The target is the regulatory protein RecX from an Alphaproteobacteria bacterium.

Target sequence: MDQDSPPKPKVKRKTPKKLSESYLRNSALYYLQRHPTSVSHFLEVMGRKMKRSARAHEGQDVDAFMAFVREKLVPEFERAGFLNDALYAKALTGSLQRKGLPKRAIAMKLAAKGVAADETQLAEQDDYEAARLFAKRKRLGPFATRAREPQKDLAALARAGFSYDVCQRVLKGEN

Starting minibinder sequence: MSAIEDQSEEELEFVIANHEDRLARAEKELAESPPGSPDAKRAKLHIAVLNLLLPARRERLEEVKA

Predicted structure:
């Protein structure tokens, strides 16, 4: 009388596999081919995958598999260039600089990704020039293409993390 | 020294081919993604990383082949 069994789930979701070195290597490679990442974030991604597998398949030595990822896979992927915190940080810093973020906000965003910005790359940045770039991209203050309320422009710059003095200089239109 | 200097011609060719495939995939994803979307932002960053990574390896490959 199993014709009335509930139908299989209609959502196509993957059932977590049991952990193995081969599975982890293949899963990591698939992820790294599609995602720029830091080593620390990569480890977080792999850790979440292992946690899901451990919930689906009890009795697995998650700590040993995490050690395998950290001690064998990370060096292998670093040699092959799939992981490189310095290049990742350099690329991310440059991307954020082109968006006109202040140095403090850039440092915070890199820290959230598990890397530190190159001090030389940040030291070269002038936050006033970054704020002008931000305002140009967002069409604020002197770069506005239509009438705007000055308080909204100040708030936008402050939300991006610029100091009050920098915000005032940019909005006054000083070059 | 660096891992690049220890890589053989065959290893360099394999690694470069892999990263060029990653670059082509990221460029396609950027072109197909709505501007400003999370996928577009990820693809742009990936392209930036790969453009920093590939020149040194290509230069090293030419040195090893010489």
């Amino acid at each position: 009388m199993d014709q009335d069994s509930p139908p299989k789930p209609k959502v196509k979701r993957k059932t977590p596999k049991k952990l193995s070195e081969s599975y982890l290597r293949n899963s990591a490679l698939y992820y790294l081919q599609r995602h720029p990442t830091s080593v620390s974030h990569f480890l977080e991604v792999m850790g979440r995958k292992m946690k899901r597998s451990a919930r689906a398949h009890e009795g697995q030595d998650v700590d040993a598999f995490m050690a395998f990822v950290r001690e064998k896979l990370v060096p292998e992927f670093e040699r092959a260039g799939f992981l490189n915190d310095a290049l990742y940080a350099k690329a991310l810093t440059g991307s954020l600089q082109r968006k006109g973020l202040p140095k403090r906000a850039i440092a915070m965003k890199l820290a959230a990704k598990g890397v530190a910005a190159d001090e030389t790359q940040l030291a070269e940045q002038d936050d006033y020039e970054a704020a002008r770039l931000f305002a140009k991209r967002k069409r604020l203050g002197p770069f506005a293409t239509r009438a705007r309320e000055p308080q909204k422009d100040l708030a936008a710059l402050a939300r991006a993390g610029f100091s009050y003095d920098v915000c005032q200089r940019v909005l006054k239109g000083e070059n | 020294m660096s891992a690049i200097e220890d890589q053989s011609e065959e290893e360099l060719e394999f690694v470069i081919a892999n990263h060029e495939d990653r670059l082509a995939r990221a460029e396609k994803e950027l072109a197909e993604s709505p501007p400003g979307s999370p996928d577009a932002k990820r693809a742009k960053l990936h392209i930036a990383v790969l453009n920093l990574l590939l020149p040194a390896r290509r230069e090293r490959l030419e040195e090893v082949k010489a």

All structures and binding outcomes here are computed predictions, not measurements.

The first trial makes two changes to the starting design, R22L and L45V, and ranks far lower. On the binder's first helix, Arg22 hydrogen-bonds to the backbone of target Leu32 and rests against Phe82. On its second helix, Leu45 nestles among target Pro36, Tyr88, Ala91 and Leu92. The variant cannot be placed reliably on the target. A leucine side chain donates no hydrogen bond and valine has a shorter reach, so either change could be responsible.

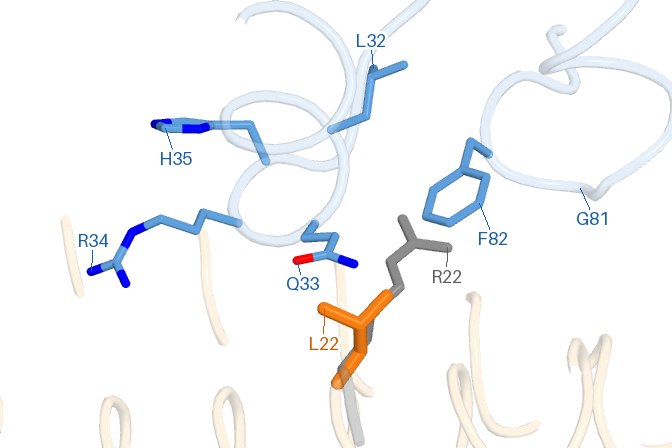
R22L is overlaid on the earlier pose near target Leu32 and Phe82, with the old side chain gray, the new one orange and target residues blue. Each close-up shows one of several predicted models, with close polar atoms joined by dashes; some don't hold up in repeat predictions, and the text doesn't count them.

Trial 2 tests A48R, which comes out far behind in the prediction. Binder Ala48, on the second helix, only grazes target Ala91, and with arginine there no dependable binding pose emerges. A long, charged side chain may be hard to accommodate so near the target helix.

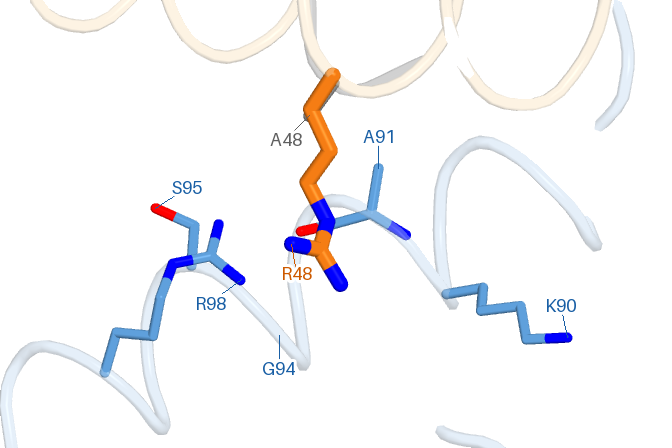
A48R is overlaid on the earlier pose beside target Lys90, Ala91, Ser95 and Arg98.

With R22K and L53M, trial 3 ranks far lower. Binder Leu53 normally lies against target Gly81 and Leu87, but the variant's placement is uncertain. Lysine keeps the charge of binder Arg22 without its broad hydrogen-bonding head, while methionine is more flexible than leucine. Either difference might matter, and the starting design remains the current lead.

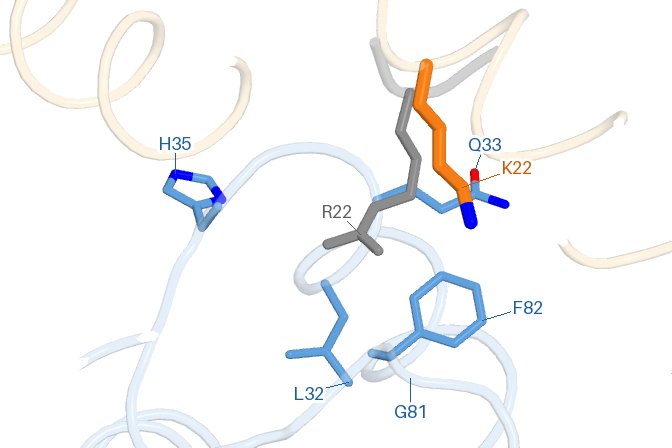
R22K is superimposed on the earlier pose near target Leu32, Gln33 and Phe82.

Trial 4 introduces H46M and comes out far ahead. On the binder's second helix, His46 leans on target Arg34 and Pro36. Methionine keeps both contacts and adds His35, between them in the target. Its flexible, nonpolar side chain probably follows this surface better than a rigid, polar ring. H46M is carried forward in the current lead.

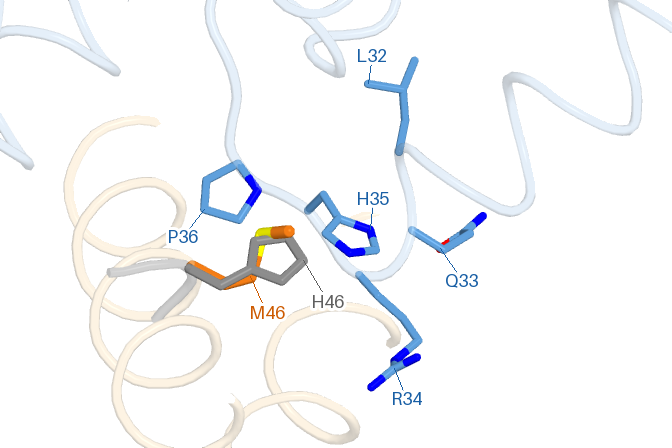
H46M is shown against target Arg34, His35 and Pro36.

Pairing R22K with E29L in trial 5 puts the design far behind. In the current lead, Arg22 bonds to target Leu32 and touches Gln33 and Phe82, whereas binder Glu29 has no lasting contact. The variant finds no convincing pose. A second setback with lysine casts suspicion on R22K, although neither trial isolates it.

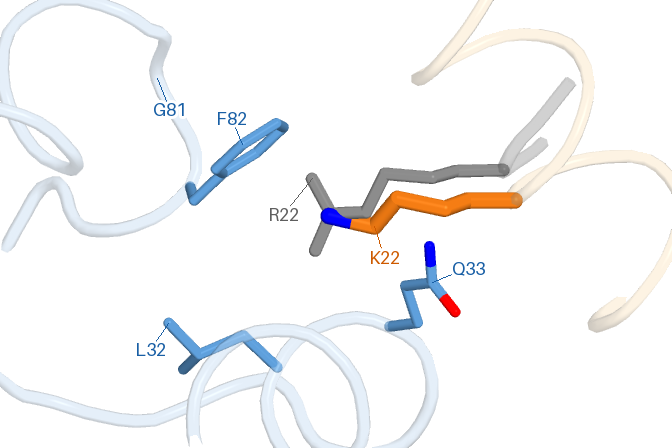
R22K appears beside target Leu32, Gln33 and Phe82.

Trial 6 combines A3G and E29Q and ranks about level with the current lead. Removing the methyl group of Ala3, in the binder's opening loop, leaves only a glancing contact with target Arg79. Binder position 29, on the first helix, has no steady partner with or without its charge. Both features seem dispensable, and neither change is kept.

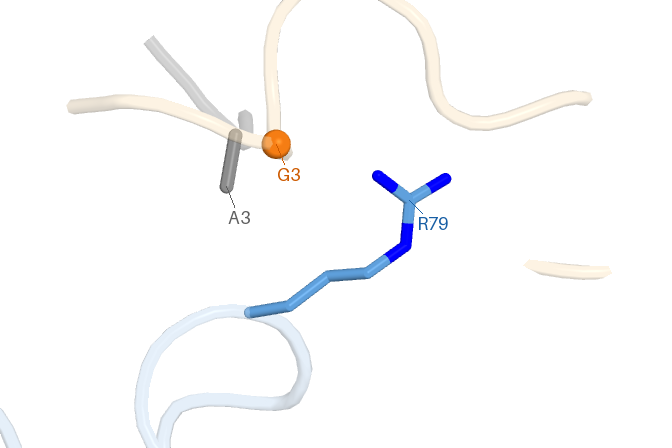
A3G is shown near target Arg79.

In trial 7, L53F leaves the ranking essentially unchanged. Phenylalanine on the second helix covers the same target residues as leucine, Gly81 and Leu87, while binder Arg57 loses a hydrogen bond to the backbone of target Arg79. The larger ring finds no new partner, and the current lead keeps leucine.

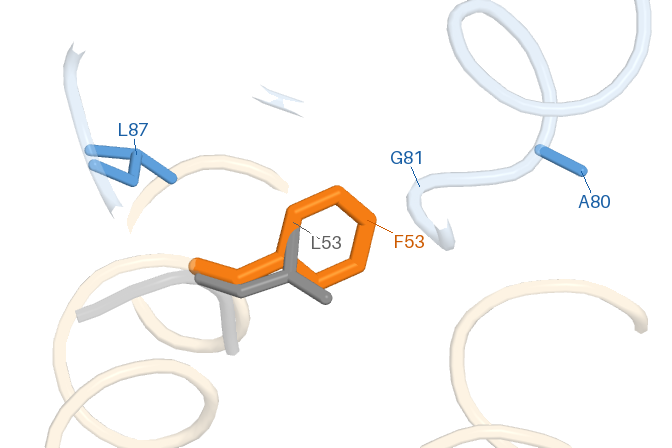
L53F is drawn with target Ala80, Gly81 and Leu87.

V15I, the change in trial 8, roughly ties with the current lead. Valine and isoleucine both sit against target Ala80 from the binder's first helix. The extra carbon apparently adds little, and the change is set aside.

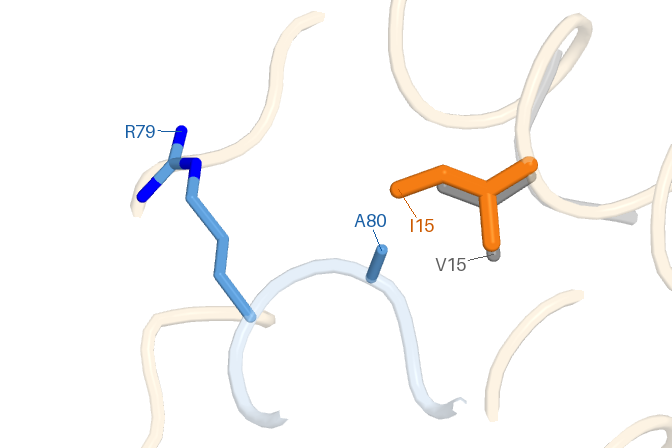
V15I appears next to target Arg79 and Ala80.

Trial 9 tries E62A and ranks about the same. Neither glutamate nor alanine makes a persistent target contact from this spot late in the second helix, which probably explains the indifference. The binder retains Glu62.

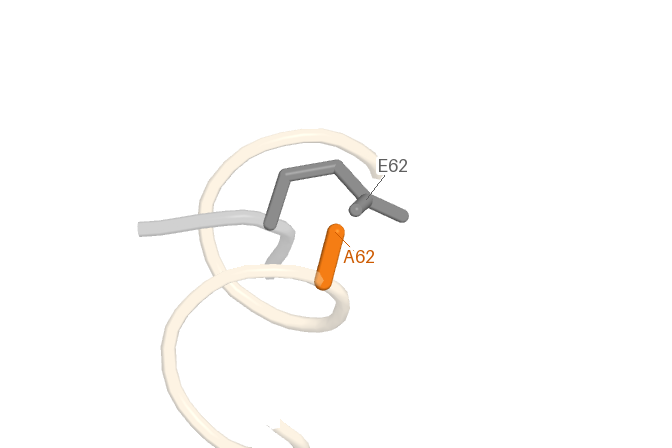
E62A is shown with no target residue close enough to draw.

Trial 10 brings together N18I and R42N, and the design ranks far lower. On the first helix, binder Asn18 brushes target Gln33 and Phe82, while isoleucine settles against Phe82. On the second, binder Arg42 hydrogen-bonds to the backbone of target Arg34 and lies along His35. The shorter asparagine preserves that bond but loses the His35 contact. Arginine's length may therefore matter, though N18I could also contribute.

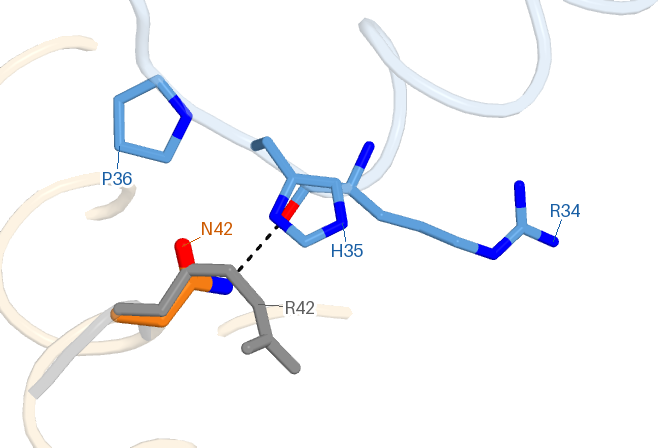
R42N is shown beside target Arg34, His35 and Pro36.

E11M and R42H, in trial 11, come out far behind in the prediction. Methionine cannot form the salt bridge that joins Glu11, on the binder's first helix, to target Arg79. Histidine lacks the reach of binder Arg42 and is usually uncharged. The complex is too uncertain to show new contacts, and the two effects cannot be separated.

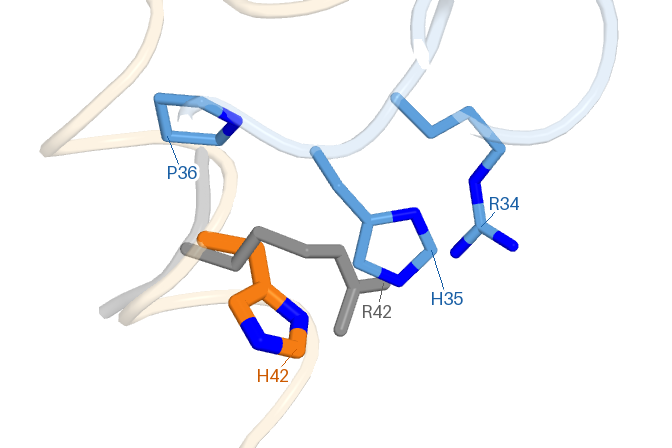
R42H is overlaid on the earlier pose near target Arg34, His35 and Pro36.

Trial 12 applies A3S and M46H and ranks far lower. Serine makes the binder's small contact with target Arg79 more polar, and histidine replaces the methionine that spans target Arg34, His35 and Pro36. No reliable pose results. Trial 4 points to M46H as the likelier cause, but the starting design docks with histidine, so serine may play a part.

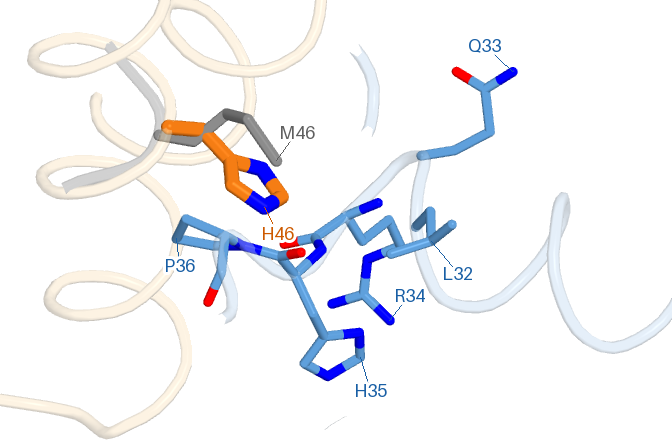
M46H is superimposed on the earlier pose beside target Arg34, His35 and Pro36.

The ranking holds steady in trial 13, which tests D6N. Asp6, in the binder's opening loop, only skims target Arg79. Asn6 hydrogen-bonds to that residue through its own backbone, and binder Gln7 gains a packing contact there too. The contacts do not explain why no benefit follows, and D6N is not kept.

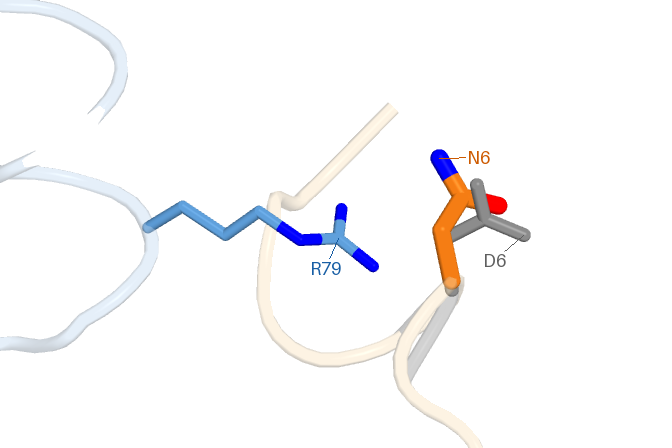
D6N is drawn with target Arg79.

Trial 14 makes the changes K41Q and V49Y, both on the second helix, and ranks higher. Binder Lys41 has no stable contact in the current lead, though in the starting design it lies near the like charge of target Lys99. Neutral glutamine hydrogen-bonds to that lysine.

Binder Val49 touches target Tyr88 and Ala91. Tyrosine instead lies against target Asn84, Leu87 and Tyr88 and hydrogen-bonds to the backbone of Gly81 and Asn84, while binder Leu45 loses touch with target Tyr88. A ring tipped with a hydroxyl plausibly suits this mix of nonpolar surface and exposed backbone. Neither change is tested alone, so the credit belongs to the pair, and both join H46M in the current lead.

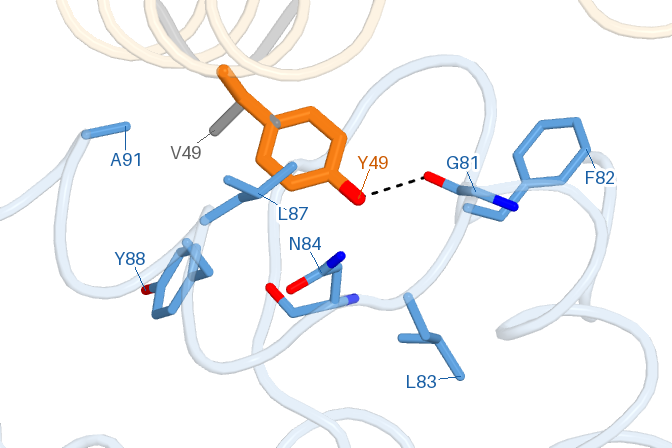
V49Y is shown among target Gly81, Asn84, Leu87, Tyr88 and Ala91.

With R22Y and L52I, trial 15 comes out far behind. Binder Tyr22 still touches target Gln33 and Phe82, but hydrogen-bonds to Gln33 in place of the Leu32 backbone. On the second helix, binder Ile52 keeps leucine's contacts with target Lys90 and Ala91 and adds Leu87. Elsewhere, binder Met46 loses target Arg34 and His35, and binder Tyr49 trades packing against target Asn84 for Pro36. This suggests a shift that unsettles the wider interface, although either change could cause it. Neither is kept.

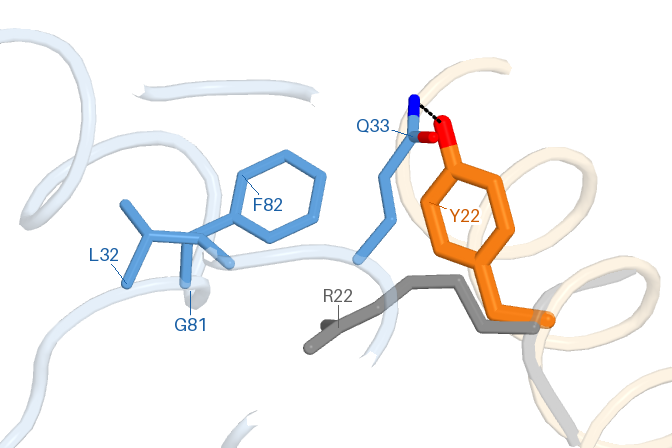
R22Y appears beside target Leu32, Gln33 and Phe82.

The best design overall carries K41Q, H46M and V49Y. It ranks far higher than the start, and its interface is predicted with confidence.

Final sequence: MSAIEDQSEEELEFVIANHEDRLARAEKELAESPPGSPDAQRAKLMIAYLNLLLPARRERLEEVKA

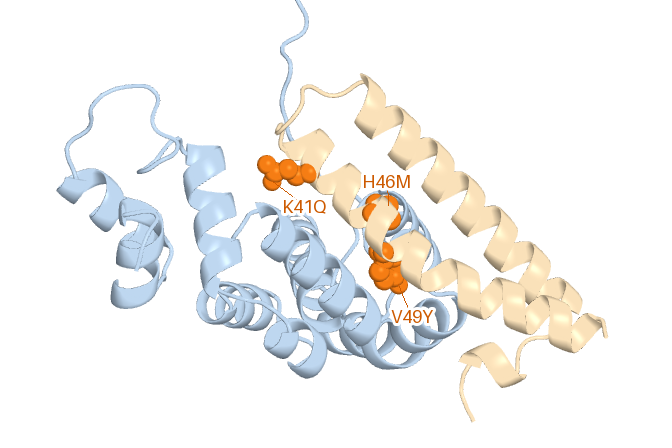
The whole final complex shows the target in pale blue and the binder in pale orange, with the side chains changed by K41Q, H46M and V49Y as orange spheres.

The predictions favor a binder that fits closely over target residues 32 to 36 and 79 to 92 and offers hydrogen bonds to their backbone. The clearest preference is for flexible, nonpolar methionine over histidine at binder position 46. As a pair, tyrosine at 49 and neutral glutamine at 41 are also favored, the first reaching the target loop around Asn84 and the second meeting target Lys99.

They also favor keeping the binder's long hydrogen-bond donors, Arg22 and Arg42. Every replacement ranks far lower, though always alongside another change. On thinner evidence, the binder should keep acidic Glu11 opposite target Arg79 and retain its own leucines at 45 and 52. Binder position 48 is best left small, with arginine avoided. Extra bulk at 15 or 53, and the changes tried alone at 6 and 62, bring no predicted gain in binding.